Client: Which surface of the target does this binder cover?

Consultant: It covers one side of a helical stretch of UvsY, where hydrophobic side chains lie among charged ones, plus a patch near the target's N-terminus. All structures and outcomes here are predicted by a model, and none has been checked by experiment.

Client: The UvsY sequence is: MNLETIQEMWSKDSIIDPDELHTASLDVPRLHSKYFQLYNDLKLLRARAKKVQQSVYHERHLYYSGKAEPEIYEKDPFPYKVREKDALQRYLDADEKLTTALLKVEYYDVMLDYLTDIIKVVQNRTFQIKNAIDWQKFIRGYDS

The starting design, a 93-residue minibinder, is: DKSSDKKKIKALKKLIIKLFRKARGNSSKKVRKILAIAYFKLMRLEDSIEDGDDPEEGKKIKKKIKKLMAILAAIDSDDNDDASEDALAALIS

Co-folded model of the target and the binder:
Amino acid sequence: MNLETIQEMWSKDSIIDPDELHTASLDVPRLHSKYFQLYNDLKLLRARAKKVQQSVYHERHLYYSGKAEPEIYEKDPFPYKVREKDALQRYLDADEKLTTALLKVEYYDVMLDYLTDIIKVVQNRTFQIKNAIDWQKFIRGYDS
Amino acid sequence: DKSSDKKKIKALKKLIIKLFRKARGNSSKKVRKILAIAYFKLMRLEDSIEDGDDPEEGKKIKKKIKKLMAILAAIDSDDNDDASEDALAALIS
């Protein structure tokens, strides 16, 4: 699941046919269920990505403080034991593995924010359809 | 040229990691979103290069890389929010 897939789904679902307003109104519970289920699925995936990020943080914290397993240093030497909190944080901030894990969590947050906006529009869709019906009554029945 | 495109993608991914390191605190929240979107767009472009030999698809990949390069260059050179708002709009439009 990626942001482009969600955008493609919504580009189709966001269309309201002015000749089928009753059908569009009856479809609102289905649309809500569809996007709410996707939201909940992505929420779980974000939780898994956050746990991975926390595990990577711990791993890299041990590595830069000199407390990782000896096999780790044989493959990727680091001859220092960073002890000062501010210095250790600077090494962690520069760490590519940790940054990649953080980027993945942020990406899930982007998709969840987008879904929140979609769900708000779906929740308000009955009002939008009522306004369209009222406008059709105005231009067809009460004009002049 | 697949090799040139792959080198550009690798360089842009490293740039994103560098920019994400600098993007700390609440005032950088929008920049972090932009960097995350760009990073995963680059990952998908990288996969597309490996899968295809279609010349038309290759043109689309080059255009997307050029667009991402421009967005990231603007963020790298910008000390304010104006470029970030334009960049976010370009990525999600």

How do they fit together?

Consultant: Binder helix 1 lies along the target from Asp93 to Leu103. Helix 2 continues over the target's Leu103, Glu106, Tyr107 and Val110 and reaches its Asn2, Leu3 and Glu4. The end of helix 4 meets target Gln7.

Client: The first design edits the binder with Lys29Met, Ala36Lys and Phe40Tyr, all in helix 2. What happens?

Consultant: It is expected to be a far weaker binder than the start, which stays in place. Originally, Ala36 sits against target Glu106 and Tyr107, Phe40 covers target Leu103, Lys104 and Tyr107, and Lys29 only grazes the surface. The variant has no reliable placement. A long lysine may not fit where alanine did, but the edits cannot be separated.

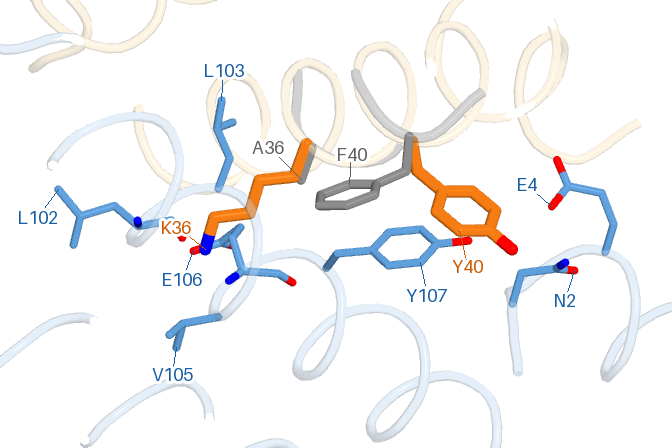
Ala36Lys and Phe40Tyr, laid onto the earlier design's pose near target Leu103, Glu106 and Tyr107, with old side chains gray, new ones orange and target residues blue. Here and below, any dashes link polar atoms that lie close in one sampled model; the description keeps to bonds found in a majority of the models.

Client: What about Ile16Leu in helix 1 with Phe40Gln?

Consultant: Predicted binding is about the same, so neither edit is kept. Leucine preserves isoleucine's hydrophobic contact with target Leu103. Glutamine still meets target Tyr107 but gives up Leu103 and Lys104, and binder Arg44 leaves target Asn2. The aromatic ring at position 40 seems dispensable in this combination.

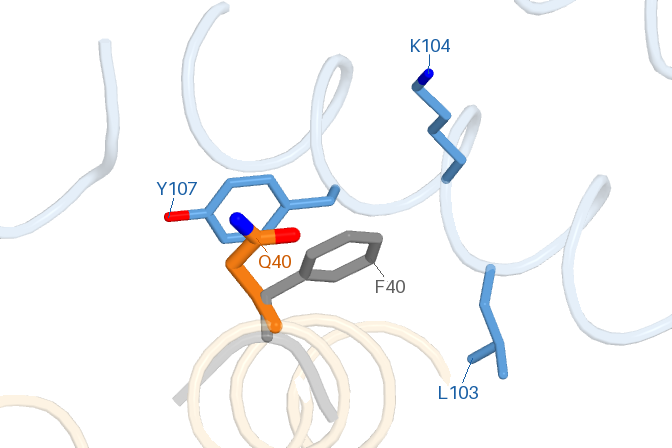
Phe40Gln beside target Leu103, Lys104 and Tyr107.

Client: And Phe20Ile in helix 1, with Ala36Leu and Tyr39Val in helix 2?

Consultant: A much weaker binder is expected. In the start, Phe20 rests on target Thr99, Leu102 and Leu103, and Tyr39 on target Thr100 and Leu103. The new contacts are too uncertain to describe. Shrinking both rings could uncover that hydrophobic patch, while leucine could crowd position 36.

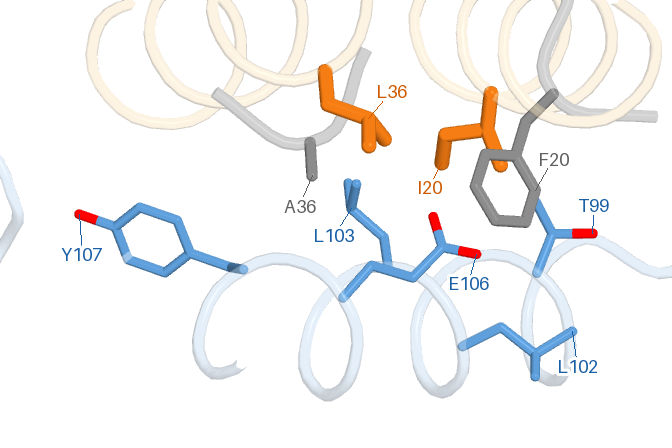
Phe20Ile and Ala36Leu with target Thr99, Leu102, Leu103, Glu106 and Tyr107.

Client: How do Arg21Leu in helix 1 and Arg24Met in the following loop fare?

Consultant: This design is expected to be a weaker binder, so the start remains the best design so far. Leu21 keeps arginine's contacts with target Asp93 and Ala94 and adds Thr99. Met24 trades a salt bridge to target Asp93 for contact with Leu102. Binder Arg32 gains a bridge to target Glu106, but these gains apparently do not make up for removing the arginines beside an acidic residue.

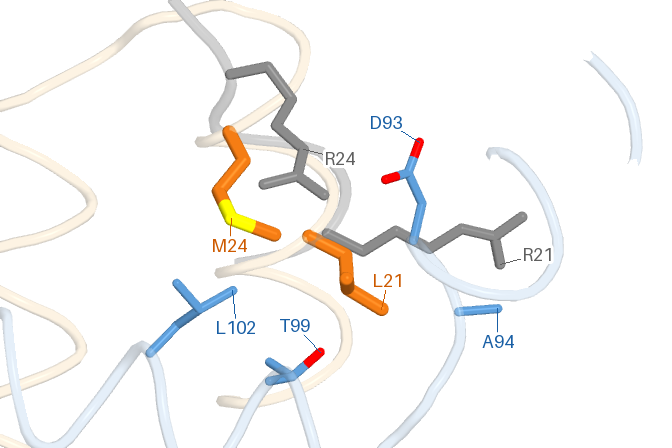
Arg21Leu and Arg24Met near target Asp93, Ala94, Thr99 and Leu102.

Client: What comes of Lys41Arg in helix 2 and Ile92Leu in helix 4?

Consultant: Together they are expected to make a stronger binder, which becomes the best design so far. Arg41 retains lysine's salt bridge to target Glu4 and also lies against that residue. Leu92 keeps the backbone hydrogen bond to target Gln7 and adds hydrophobic contact with Leu3. Elsewhere, binder Lys14 gains a salt bridge to target Glu96. A closer fit at the N-terminal patch is a plausible reason, though neither edit can take sole credit.

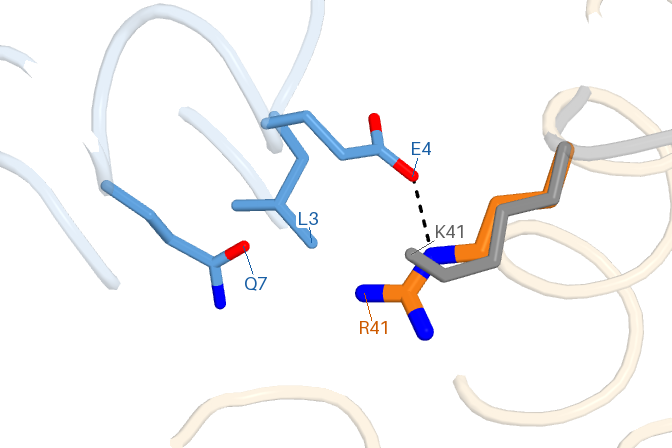
Lys41Arg with target Leu3, Glu4 and Gln7.

Client: With those carried forward, what do Arg32Lys and Ala36Met do in helix 2?

Consultant: The prediction is a far weaker binder, and both are dropped. Arg32 previously leaned on target Glu106, beside Ala36 on Glu106 and Tyr107, and now no dependable arrangement emerges. Lysine conserves the charge, so suspicion falls on methionine, another large replacement for that alanine.

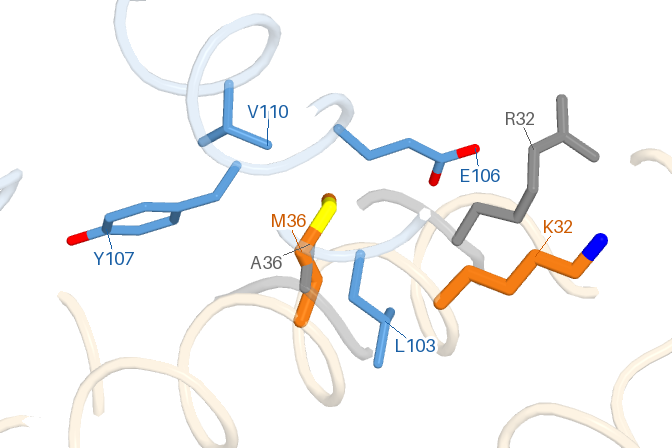
Ala36Met and Arg32Lys near target Leu103, Glu106, Tyr107 and Val110.

Client: Suppose helix 1 takes Lys14Arg and Arg21Lys.

Consultant: That is expected to be a comparable binder, and the edits are not retained. Arg14 loses lysine's salt bridge to target Glu96, while Lys21 touches target Asp93 and Ala94 as arginine did. The bridge from position 14 therefore seems to contribute little.

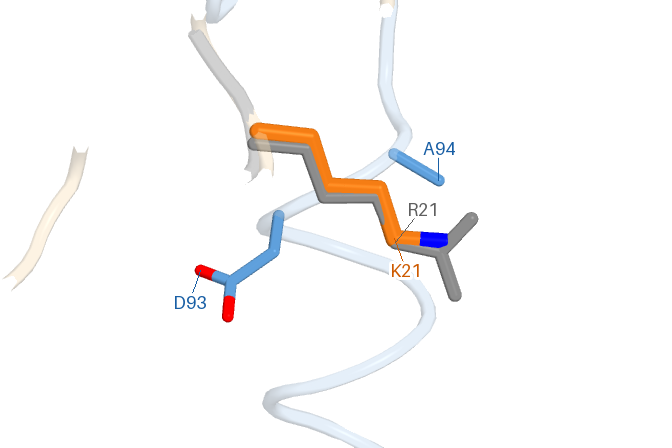
Arg21Lys beside target Asp93 and Ala94.

Client: What about Arg44Asp, Met69Glu and Leu88Phe, in helices 2, 3 and 4?

Consultant: Expected binding hardly changes, so the best design so far stands. Where Arg44 rested against target Asn2, aspartate forms a hydrogen bond to it, perhaps an even exchange. Binder positions 69 and 88 make no lasting contact with the target before or after.

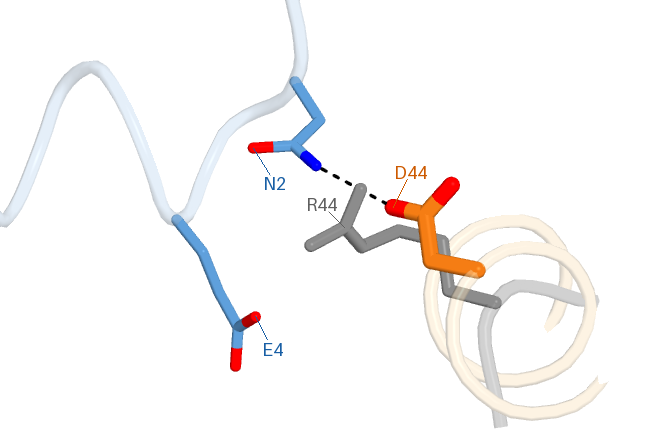
Arg44Asp near target Asn2 and Glu4.

Client: And Ile16Leu, with Leu35Lys in helix 2 and Leu91Val in helix 4?

Consultant: This one is expected to be a much weaker binder and is set aside. Beforehand, Ile16 contacts target Leu103, Leu35 just brushes it, and Leu91 has a backbone hydrogen bond to target Gln7. The variant cannot be placed with confidence. Ile16Leu was tolerated earlier, which points toward the other edits. Lysine might disturb the binder's own hydrophobic packing, and valine favors helices less than leucine, but the contacts do not settle it.

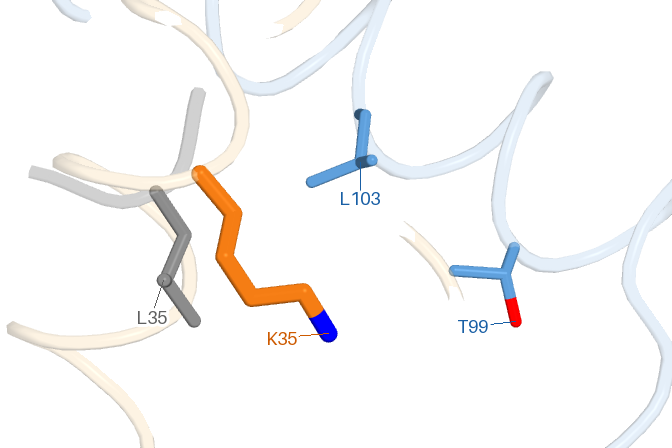
Leu35Lys with target Thr99 and Leu103.

Client: How does a design with Phe20Trp, Arg24Lys and, in helix 4, Ser84Ala compare?

Consultant: It is expected to be a stronger binder, and all three edits join the best design so far. Trp20 keeps phenylalanine's contacts with target Thr99, Leu102 and Leu103 and extends to Glu106. Lys24 loses arginine's salt bridge and other contacts with target Asp93, and position 84 stays off the interface. The broader tryptophan ring is the likeliest source of the gain, although it is not isolated here.

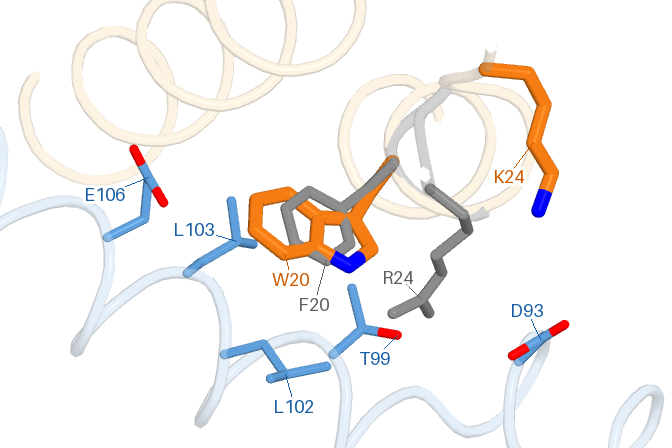
Phe20Trp and Arg24Lys with target Asp93, Thr99, Leu102, Leu103 and Glu106.

Client: From there, what follows from Ile17Arg and Trp20Phe in helix 1, plus Asp78Tyr in a loop?

Consultant: A weaker binder is predicted, so none is adopted. Arg17 keeps isoleucine's contacts with target Glu96 and Thr99 and adds a salt bridge to Glu96, while binder Lys24 gains one to target Asp93. Phe20, however, no longer reaches target Glu106. Position 78 has no stable target contact either way. The result fits a preference for tryptophan that new charge pairs do not offset.

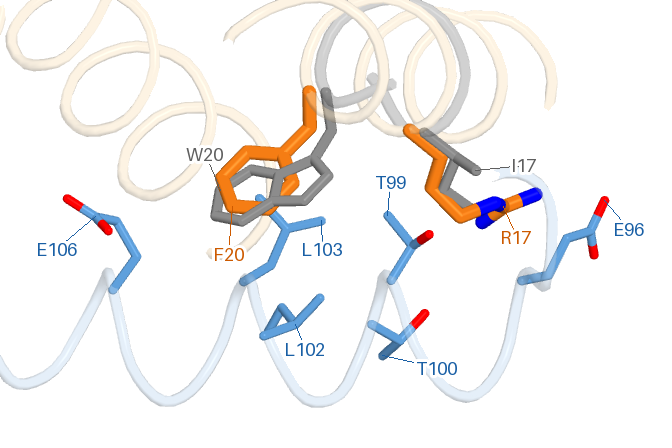
Trp20Phe and Ile17Arg near target Glu96, Thr99, Leu102, Leu103 and Glu106.

Client: What if the edits are Tyr39Leu and Phe40Ser?

Consultant: The design is expected to be a weaker binder, and both rings stay. Leu39 still meets target Thr100 and Leu103, but Ser40 holds only target Tyr107, losing Leu103 and Lys104. Binder Ile16 also leaves target Leu103, Arg41 stops resting on target Glu4, and Leu91 loses its bond to target Gln7. New contacts from binder Lys24 to target Asp93 and binder Ile37 to target Tyr107 apparently fall short. Since glutamine was tolerated at 40, the cost may come from serine's smaller size or from removing both rings together.

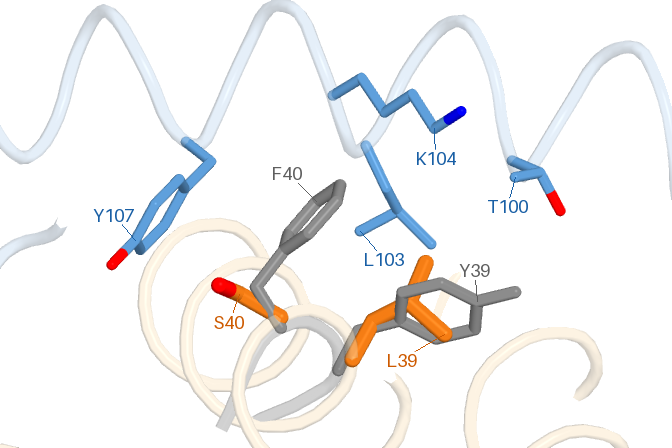
Tyr39Leu and Phe40Ser beside target Thr100, Leu103, Lys104 and Tyr107.

Client: How about Lys6Leu in helix 1, with Lys24Arg and Arg32Lys?

Consultant: Neither a stronger nor a weaker binder is expected, so nothing carries forward. Position 6 stays clear of the target, Arg24 restores the salt bridge to target Asp93, and Lys32 settles against target Glu106, which arginine only skimmed. Tolerance of Arg32Lys here strengthens the case that Ala36Met caused the earlier large drop.

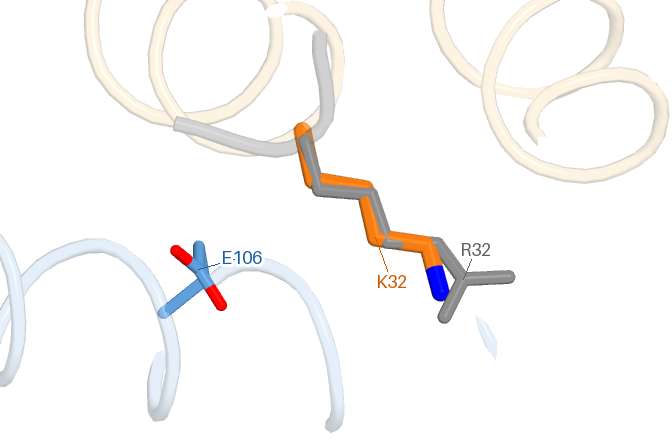
Arg32Lys next to target Glu106.

Client: And Ile17Arg with Lys63Ala in helix 3?

Consultant: Modelled binding stays about level, and the best design so far is unchanged. Arg17 again adds a salt bridge to target Glu96, its long carbon chain presumably standing in for isoleucine against Glu96 and Thr99. Position 63 is off the interface. This suggests Trp20Phe lay behind the earlier loss involving Ile17Arg, though Asp78Tyr is not excluded.

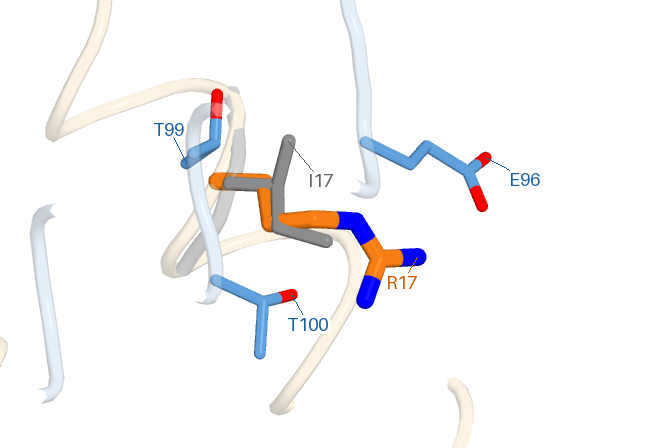
Ile17Arg with target Glu96, Thr99 and Thr100.

Client: What do Arg21Ala, Tyr39Phe and Arg44Asp give?

Consultant: They are expected to give a similar binder and are not kept. Ala21 loses target Ala94 and scarcely reaches Asp93. Phe39 maintains contact with target Thr100 and Leu103, so tyrosine's hydroxyl appears unnecessary. Asp44 hydrogen bonds to target Asn2 but forfeits arginine's hydrogen bond to Tyr107 and salt bridge to Glu4, placing a negative charge near that glutamate. The contacts do not explain why this costs so little.

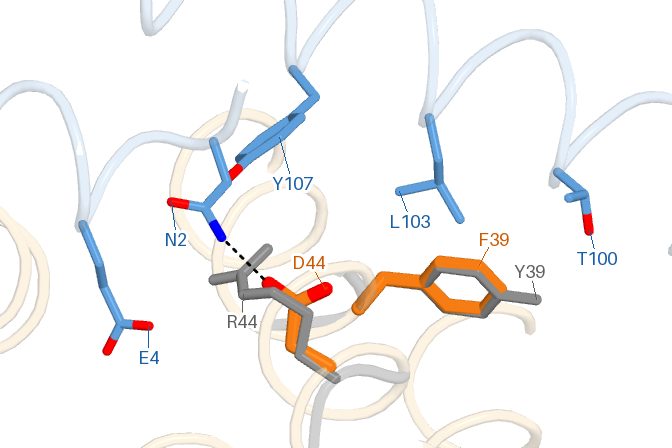
Arg44Asp and Tyr39Phe with target Asn2, Glu4, Thr100, Leu103 and Tyr107.

Client: What happens when Ile17Arg is paired with Arg32Lys?

Consultant: The expectation is a binder of much the same strength, so neither is taken up. Arg17 bridges to target Glu96 and Lys32 makes fuller contact with target Glu106, as before. Extra contact with these acidic residues may bring little because water already solvates them well.

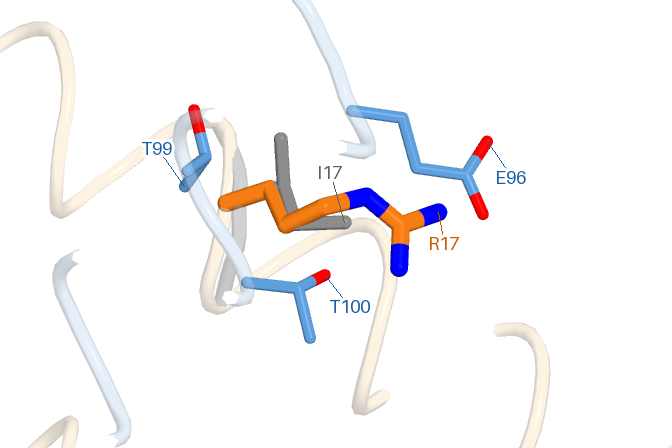
Ile17Arg near target Glu96, Thr99 and Thr100.

Client: And Lys29Phe, Arg44Asn and Leu92Ser?

Consultant: That design is expected to be a weaker binder and is left behind. Position 29 has no steady partner either way. Asn44 only grazes target Asn2 and Glu4, losing the salt bridge and the bond to Tyr107. Ser92 loses target Leu3 and the backbone bond to Gln7. Because position 44 tolerated aspartate, losing the hydrophobic leucine is the more likely cause.

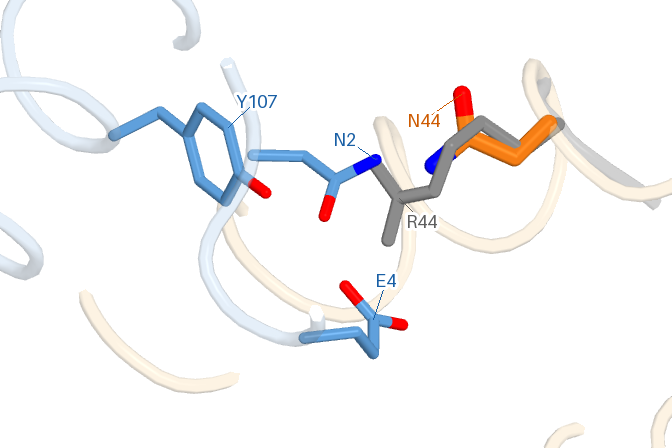
Arg44Asn beside target Asn2, Glu4 and Tyr107.

Client: What about Ile16Met, Trp20Glu and Ala36Arg?

Consultant: A far weaker binder is expected, so the edits are discarded. No trustworthy pose shows what replaces the contacts of Ile16, Trp20 and Ala36 around target Leu103, Glu106 and Tyr107. Glutamate would bring charge to the target's leucines and could repel its Glu106, while arginine would probably crowd position 36.

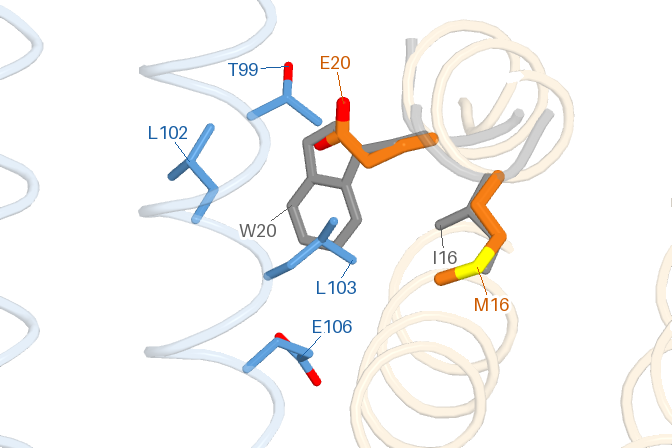
Trp20Glu and Ile16Met, laid onto the earlier design's pose near target Thr99, Leu102, Leu103 and Glu106.

Client: Which design comes out best overall?

Consultant: The one carrying Phe20Trp, Arg24Lys, Lys41Arg, Ser84Ala and Ile92Leu, which is expected to be a stronger binder than the start and has a confidently predicted interface. Its sequence is: DKSSDKKKIKALKKLIIKLWRKAKGNSSKKVRKILAIAYFRLMRLEDSIEDGDDPEEGKKIKKKIKKLMAILAAIDSDDNDDAAEDALAALLS

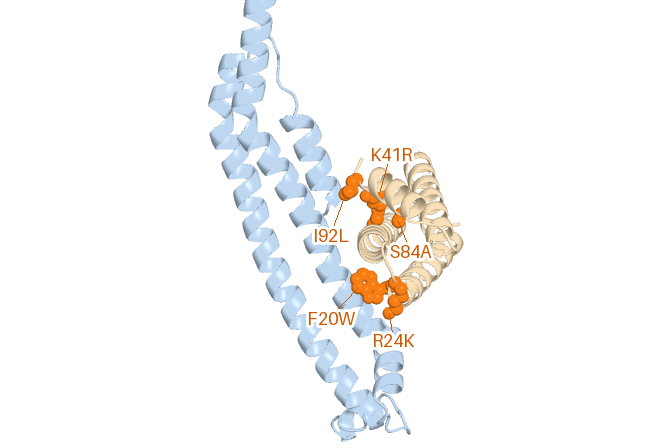
The whole final complex, with the target pale blue, the binder pale orange and side chains that differ from the start as orange spheres.

Client: So what does this target want from a binder?

Consultant: The predictions favor hydrophobic cover over target Leu102 and Leu103, with tryptophan at binder position 20, an aliphatic residue at 16, an aromatic ring at 39, and phenylalanine or glutamine at 40. At the target's Leu3 and Glu4, they favor binder Leu92 together with Arg41. Binder Lys33 and Ile37 also contact target Val110, with Lys33 bridging to Asp113, but neither is varied.

They argue against enlarging binder Ala36, since every design that does so is predicted to bind far more weakly. Charge at 20 or 35, shrinking 39 and 40 together, and making both 21 and 24 hydrophobic also look unfavorable, while extra salt bridges to target Asp93 or Glu96 show no clear benefit. Because the edits come in groups, these preferences for single positions remain inferences.